# Changing a minibinder against precorrin-2 dehydrogenase

Target, precorrin-2 dehydrogenase from Balneolaceae: METFPIYLRRLEERKTVLIGGNDEAEQKAKQLLDRNAKLTVINPRLTKKMLWWAIQNRFQWIRRTYRQGDLEDAFMAIVADYNGDVNKKVYQEARERNILVNVMDDIPHANFAFGSIVKQGPLTISISTSGAAPALSVRLRQRFEKEFGPEYGAFLEFMQKLREPMSRHHDSFETRRELWYEVIDSEVLTHFRNGNLEKAYDRTAEIIGEELVEEALDIEKVAQ

Starting binder: MLSKREKKLRSVKRKMVKVLKKYIKKISDNSDNAKQEYELKAELADIIQEDFDDDDDDDDDDDEDQEELAEIMEMANNIIKKFRKVLKKYKKRR

A model of the two together, with the target as the first chain:
Amino acid sequence: METFPIYLRRLEERKTVLIGGNDEAEQKAKQLLDRNAKLTVINPRLTKKMLWWAIQNRFQWIRRTYRQGDLEDAFMAIVADYNGDVNKKVYQEARERNILVNVMDDIPHANFAFGSIVKQGPLTISISTSGAAPALSVRLRQRFEKEFGPEYGAFLEFMQKLREPMSRHHDSFETRRELWYEVIDSEVLTHFRNGNLEKAYDRTAEIIGEELVEEALDIEKVAQ
Amino acid sequence: MLSKREKKLRSVKRKMVKVLKKYIKKISDNSDNAKQEYELKAELADIIQEDFDDDDDDDDDDDEDQEELAEIMEMANNIIKKFRKVLKKYKKRR
């Protein structure tokens, strides 16, 4: 199945409907809530973790089975742990409303697909074999999780702090582009991997400017 | 003369308060507060799901059922907040 890879942003602004209440639904709900999704969950029963999230008002719980019309105003619908008539009805309503829909483990009833995800802070790697070899996607995810460790999250969070100061200290787009690549191609990331934050900051300062790095670190209270 | 909804809300509240009192009595220097809070949440979850299973087979008033569910979930949230306040007071006296 051919796919076009995209990353959705601003999920808090658009309604997502999740139909289901088992461990699979819980895992998907956690992923959505971690991205501040505006989530509605429809199912007679929830896992205990999901119920606690509902109690904390982290999503709206509709305690019943799915009914026609439940996708009103939805941007995206996901069905977990259901088969048969519910799957078909949700897919049909999503088609009628032009909604993104995925019935998990039911490829014919989906107009988008989830990838295998590696996430380290701001880093997201999504792996898809377009249905050719799901097991290969799992093995690649496991390999990349080992290769791309938590130091990538720390490094990218530092890079995020540098973005505004970089624009203020270097006017030229080409100069900033060159400096970004120089930082990335340097040993700065290796210093994060080895826990040598002082060396990472010093090396970055050598490349882009000491005042720039000092400004970025003072703004964010990195020592907390 | 209480309505069916009012009787259910009173019954659920009584059960939740009873659970709260149970866990307040368990507070001690040796207790694992994180474990106790988890267990409290689990018992509240059981109360919520048990009562709703009895009422979910026939209903023309879905909006009222959702309002009732929201009130019950708010009760559970308030119970947890009260438990946390009691834990804070207990630790201050030490």
């Amino acid at each position: 199945m051919e796919t076009f890879p995209i990353y959705l942003r601003r999920l808090e602004e658009r309604k997502t409907v999740l139909i289901g209440g088992n461990d699979e639904a819980e895992q998907k709900a956690k992923q959505l809530l971690d991205r501040n999704a505006k989530l509605t969950v429809i199912n007679p029963r929830l896992t205990k973790k999901m119920l606690w999230w509902a109690i904390q008002n982290r999503f709206q719980w509709i305690r019943r089975t799915y009914r026609q019309g439940d996708l009103e105003d939805a941007f995206m619908a996901i069905v977990a742990d259901y088969n048969g008539d519910v799957n078909k009805k949700v897919y049909q309503e999503a088609r009628e409303r032009n909604i993104l829909v995925n019935v998990m483990d039911d490829i014919p009833h989906a107009n988008f697909a989830f990838g295998s995800i590696v996430k380290q802070g701001p880093l997201t790697i999504s792996i898809s074999t377009s249905g050719a070899a799901p097991a290969l996607s799992v093995r690649l995810r496991q390999r990349f999780e080992k290769e791309f460790g938590p130091e990538y999250g720390a490094f990218l969070e530092f890079m995020q702090k540098l973005r505004e100061p970089m624009s203020r200290h270097h006017d030229s787009f080409e100069t900033r582009r060159e400096l970004w690549y120089e930082v990335i191609d340097s040993e700065v990331l290796t210093h994060f991997r080895n826990g040598n934050l002082e060396k990472a900051y010093d090396r970055t300062a050598e490349i882009i400017g000491e005042e720039l790095v000092e400004e970025a670190l003072d703004i964010e209270k990195v020592a907390q | 003369m209480l309505s069916k909804r009012e009787k259910k809300l009173r019954s659920v509240k009584r059960k939740m308060v009873k659970v709260l009192k149970k866990y307040i009595k368990k507070i001690s220097d040796n207790s694992d507060n994180a474990k106790q809070e988890y267990e409290l949440k689990a018992e509240l979850a059981d109360i919520i799901q048990e009562d709703f299973d009895d009422d979910d087979d026939d209903d023309d008033d879905d909006d009222e059922d959702q309002e009732e569910l929201a009130e019950i979930m708010e009760m559970a949230n308030n119970i947890i907040k009260k438990f946390r306040k009691v834990l804070k007071k207990y630790k201050k006296r030490r």

All structures and binding changes here are computational predictions, not observations.

## Binder helix 2 and the target's Leu51 patch

What does A45V + F52L do to the starting binder, the first template?

Prediction: Affinity is about unchanged, so the template stays. Binder Ala45 touches target Leu51, while valine also reaches Lys48 and Trp52. Binder Leu52 keeps phenylalanine's contact with target Arg63, hydrogen-bonds to it through its own backbone, and adds Trp61. The pose shifts, and the extra contacts bring no net gain.

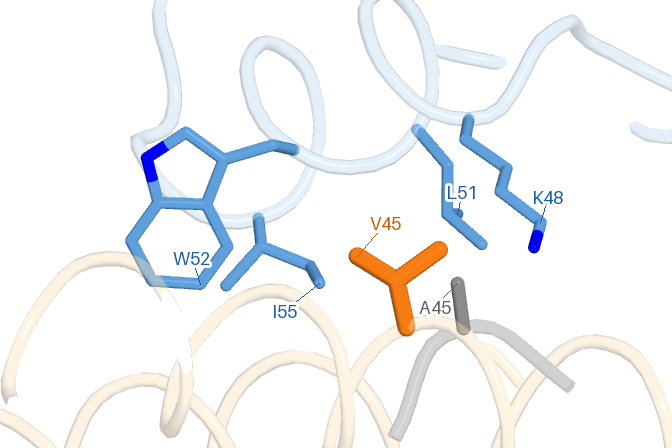
A45V, with the old side chain gray, the new one orange, and target Lys48, Leu51, Trp52 and Ile55 blue. Throughout, dashed lines are the polar contacts of just the one model drawn; the discussion ignores those that don't recur across predictions.

How does I48W + Q66M fare?

Prediction: The mutant is predicted to bind much more weakly, has no reliable placement, and is dropped. Binder Ile48 lies against target Leu51 and Ile55, where tryptophan may be too bulky. Binder Gln66, in helix 3, only grazes the target.

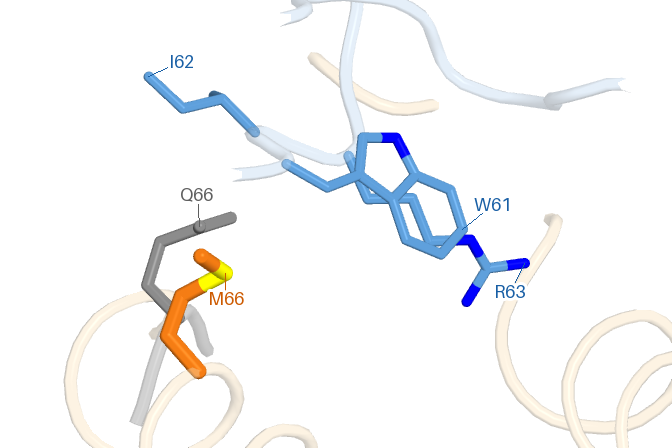
Q66M overlaid on the template's pose, with target Trp61, Ile62 and Arg63.

What about K41E + A76L?

Prediction: Affinity is far lower, and the template stands. Binder Lys41 rests on target Trp52, and binder Ala76 on Ile55. The new pose is uncertain, but glutamate may suit an aromatic ring less than lysine does, and leucine may crowd Ile55.

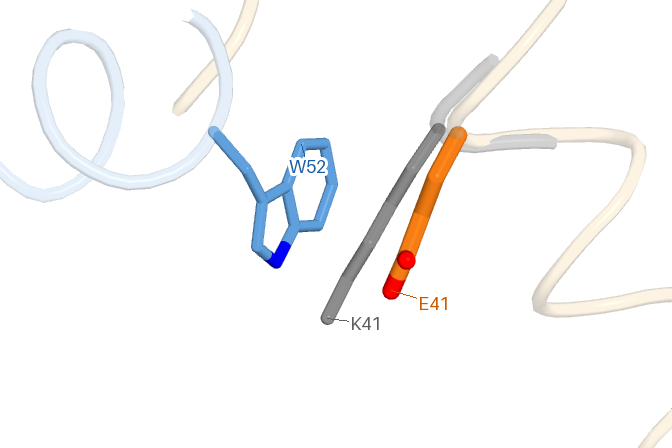
K41E beside target Trp52.

How does A45L + Q66K compare?

Prediction: It comes out far behind, with no dependable pose, and is discarded. Leucine may overfill the space between binder position 45 and target Leu51, while binder Lys66 would bring positive charge near target Arg63.

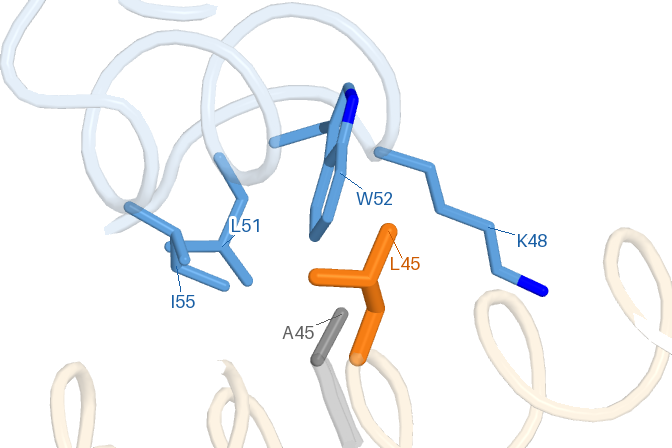
A45L with target Lys48, Leu51, Trp52 and Ile55.

What follows from Q49R + D62N?

Prediction: The pair strongly destabilizes the modelled complex and is not kept. Binder Gln49 hydrogen-bonds to the backbone of target Leu46 beside Arg45, and binder Asp62 forms salt bridges with target Arg64 and Arg67. No clear pose emerges, but adding a positive charge and removing a negative one plausibly suits this basic surface poorly.

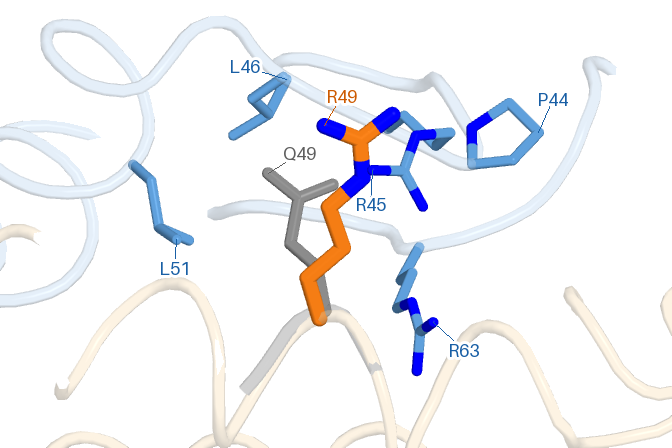
Q49R overlaid on the template's pose, with target Arg45, Leu46, Leu51 and Arg63.

And I48Q + Q49W?

Prediction: The mutant is about level with the template, which stays. It binds in a different pose, with binder Gln48 keeping target Ile55 but losing Leu51. Binder Trp49 gives up glutamine's hydrogen bonds and lies against target Lys48, Trp52 and Ile55, so new packing may offset the losses.

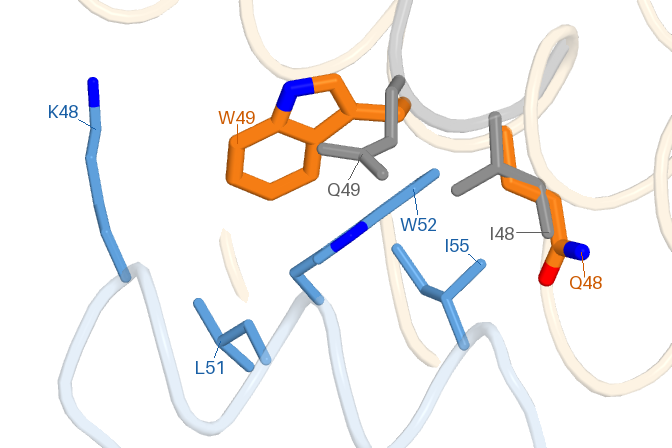
I48Q + Q49W, with the old binder overlaid on the new pose, near target Lys48, Leu51, Trp52 and Ile55.

## The target's tryptophans and arginines

What happens with L69F + M73L in helix 3?

Prediction: Binding is expected to be much weaker, so neither change is kept. Binder Leu69 meets target Trp61, and binder Met73 spans Ala54, Ile55 and Trp61. Both replacements remain hydrophobic, which suggests a problem of shape, though the pose is too uncertain to tell.

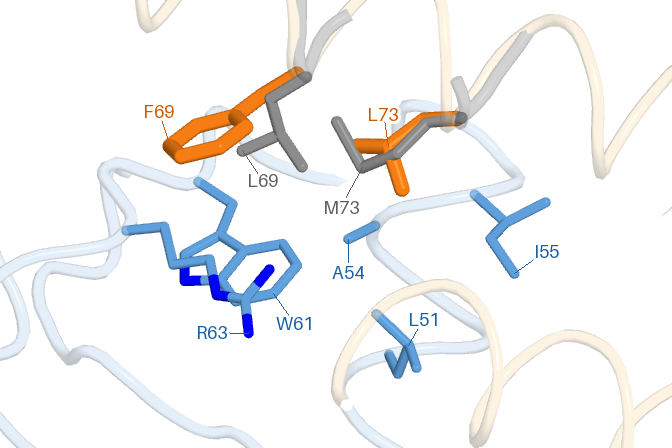
L69F + M73L with target Ala54, Ile55, Trp61 and Arg63.

Where does D46E + D62F land?

Prediction: It comes out behind, without a trustworthy pose, and is set aside. Binder Asp46 pairs with target Lys48, and glutamate keeps that charge on a longer arm. Phenylalanine cannot replace binder Asp62's salt bridges to target Arg64 and Arg67, a plausible cost.

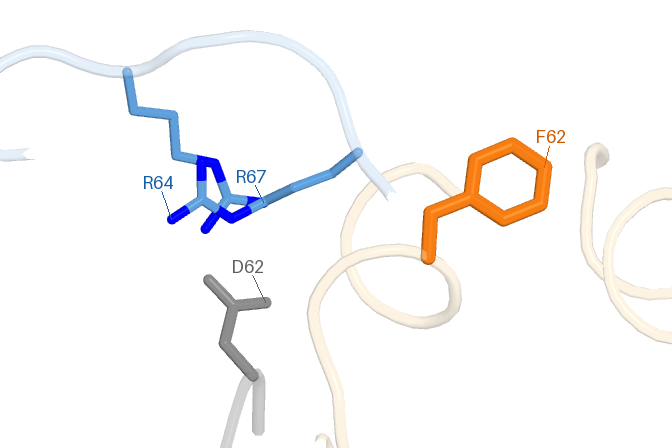
D62F overlaid on the template's pose, with target Arg64 and Arg67.

What is the effect of Q49W + L69W?

Prediction: Affinity is much lower, no pose is convincing, and the template remains. Binder Gln49's hydrogen-bonding side chain goes, and a large ring replaces binder Leu69 against target Trp61. Since Q49W is tolerated alongside I48Q, position 69 is suspect, although that earlier mutant binds in another pose.

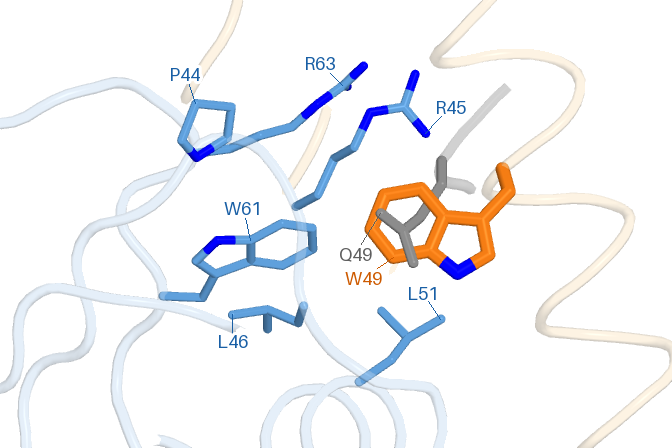
Q49W with target Arg45, Leu46, Leu51 and Arg63.

How does D53W + L69F do?

Prediction: This mutant greatly destabilizes the computed complex, leaving its pose unresolved, and is dropped. Tryptophan removes the charge that links binder Asp53 to target Arg45 and Arg63. An aromatic ring at binder position 69 again accompanies a large loss, hinting at limited room beside target Trp61.

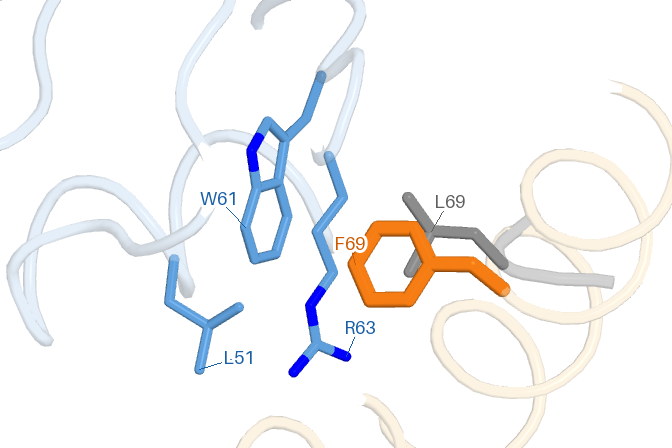
L69F with target Leu51, Trp61 and Arg63.

What does F52L + I80W bring?

Prediction: The mutant is predicted to bind much more tightly and becomes the template. Binder Leu52 touches target Trp61 as well as Arg63, whereas phenylalanine meets only Arg63. Binder Trp80, like isoleucine before it, lies against target Trp52, but offers a broader aromatic face. F52L gives no gain alongside A45V, which points toward Trp80, but neither change is tested alone.

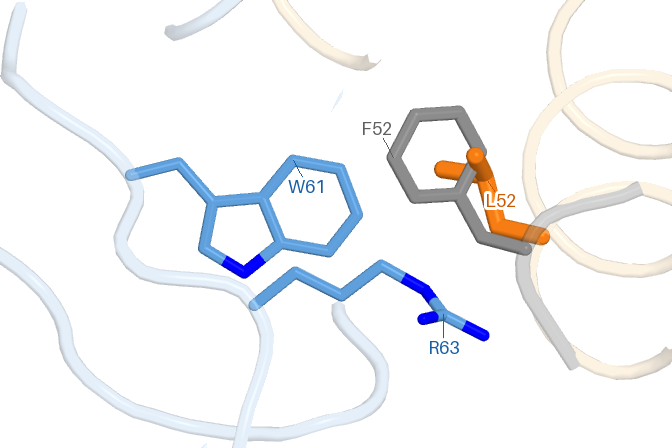
F52L with target Trp61 and Arg63.

## Around the target's Lys48

What does A45P + D46E do to this template?

Prediction: Affinity falls sharply, and the pair is discarded. Binder Ala45 now only brushes target Lys48, Leu51 and Trp52, but proline there could distort helix 2. Glutamate might also alter binder Asp46's salt bridge to Lys48, though the mutant cannot be placed reliably.

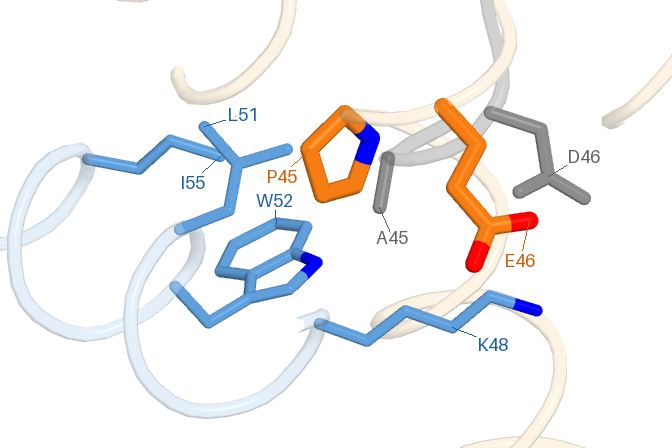
A45P + D46E overlaid on the template's pose, with target Lys48, Leu51, Trp52 and Ile55.

How about A45L + D60E?

Prediction: It comes out far behind, with an uncertain pose, and is not kept. Binder Asp60 sits in a loop with no lasting target contact. Suspicion therefore falls on binder Leu45, again perhaps too large for the space by target Lys48, Leu51 and Trp52.

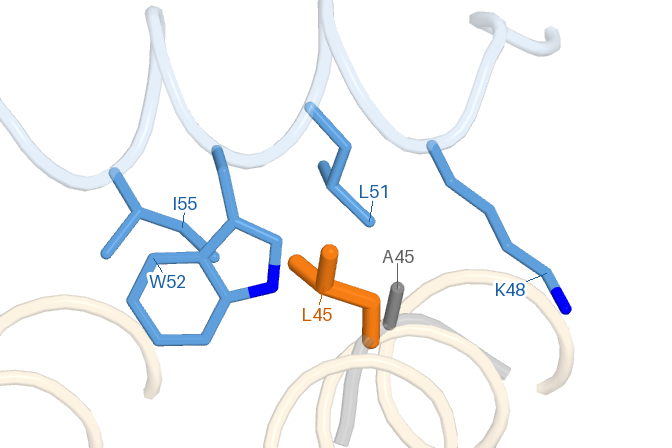
A45L overlaid on the template's pose, with target Lys48, Leu51, Trp52 and Ile55.

What comes of A45V + D46Y?

Prediction: The mutant is expected to bind more weakly, so the template holds. Binder Val45 settles against target Lys48, Leu51 and Trp52, but binder Tyr46 loses the Lys48 salt bridge and finds no stable partner. Binder Lys41 and Gln49 also lose hydrogen bonds, while Asn77 gains one to target Ile55's backbone. The missing salt bridge is a likely cause.

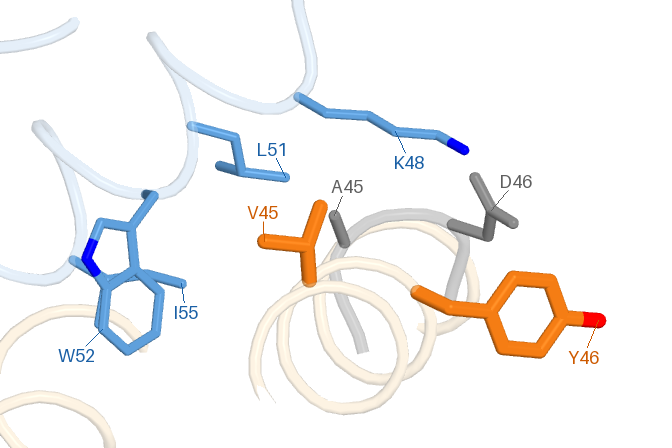
A45V + D46Y with target Lys48, Leu51, Trp52 and Ile55.

How does A45R + A76L compare?

Prediction: Affinity is far lower, with no credible pose, and the mutant is dropped. Arginine at binder position 45 would put bulk and like charge beside target Lys48. Leucine at binder position 76 may again crowd target Ile55.

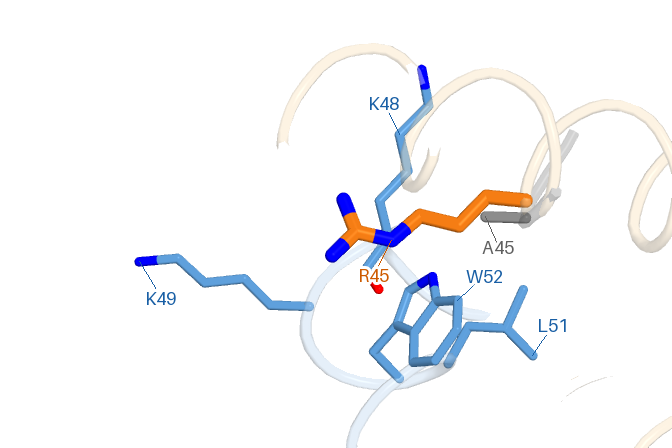
A45R overlaid on the template's pose, with target Lys48, Lys49, Leu51 and Trp52.

What happens with A42S + E67K?

Prediction: The pair stabilizes the modelled complex, and this mutant becomes the template. Binder Ala42 scarcely reaches target Lys48, whereas serine's hydroxyl hydrogen-bonds to it. Binder position 67, in helix 3, has no persistent target contact with either side chain. The new bond is the visible explanation, though an indirect contribution from Lys67 remains possible.

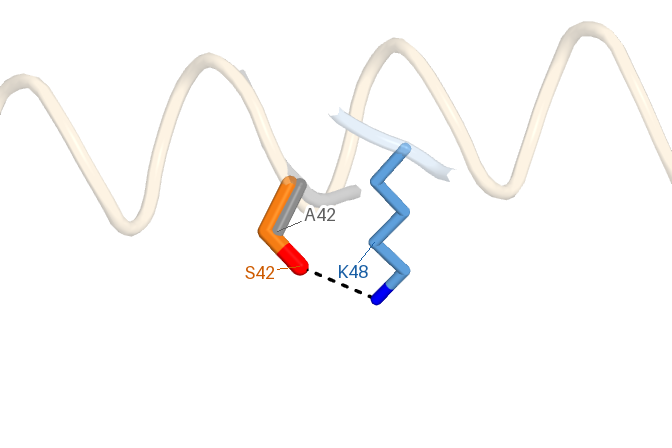
A42S beside target Lys48.

What does A45V + M73L do?

Prediction: Affinity is roughly the same, and the template stays. Binder Val45 adds target Leu51 and Trp52 to alanine's contact with Lys48. Binder Leu73 keeps target Ala54 and Ile55 but loses methionine's reach to Trp61. Binder Ser42 loses its bond to Lys48, and binder Lys41 and Leu44 each lose an interaction with Trp52, so gains and losses may cancel.

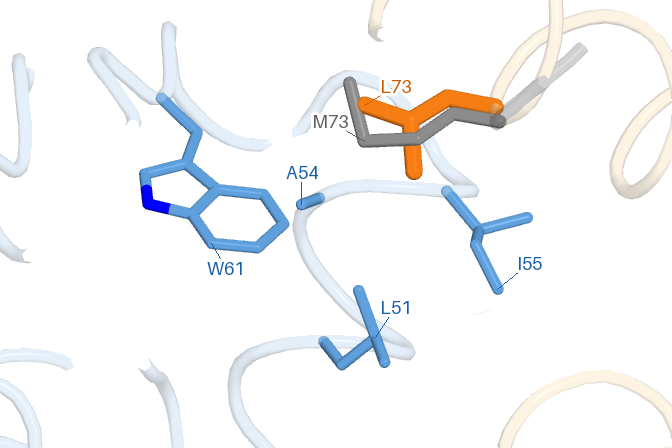
M73L with target Leu51, Ala54, Ile55 and Trp61.

## The whole interface

The best design carries A42S + F52L + E67K + I80W and is predicted, with a confident interface, to bind much more tightly than the starting binder.

Final binder: MLSKREKKLRSVKRKMVKVLKKYIKKISDNSDNAKQEYELKSELADIIQEDLDDDDDDDDDDDEDQKELAEIMEMANNIWKKFRKVLKKYKKRR

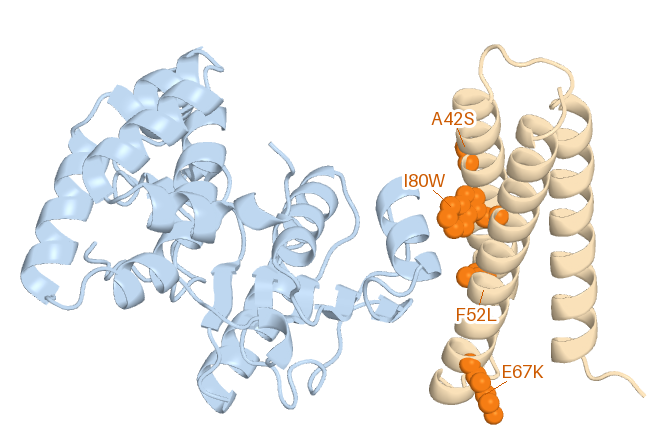
The final complex, with the target pale blue, the binder pale orange, and side chains that differ from the start as orange spheres.

The predictions favor a hydrophobic center with polar and acidic edges. Binder Trp80, Leu44 and Lys41 cover target Trp52. Binder Ile48, Met73, Ala76 and Asn77 surround target Ile55, while binder Leu52 and Leu69 lie along the Trp61–Arg63 stretch.

The target's basic residues favor acids and hydrogen-bonding partners on the binder: Asp46 and Ser42 for Lys48, Asp53 for Arg45 and Arg63, and Asp62 for Arg67. Binder Gln49 and Gln66 bond to the target's backbone.

Since every change comes paired with another, the cautions are inferences. The predictions favor keeping those aspartates and holding binder position 45 to alanine or valine. They disfavor aromatic rings at 69, leucine at 76, proline in helix 2, and added positive charge facing the target's lysine and arginines.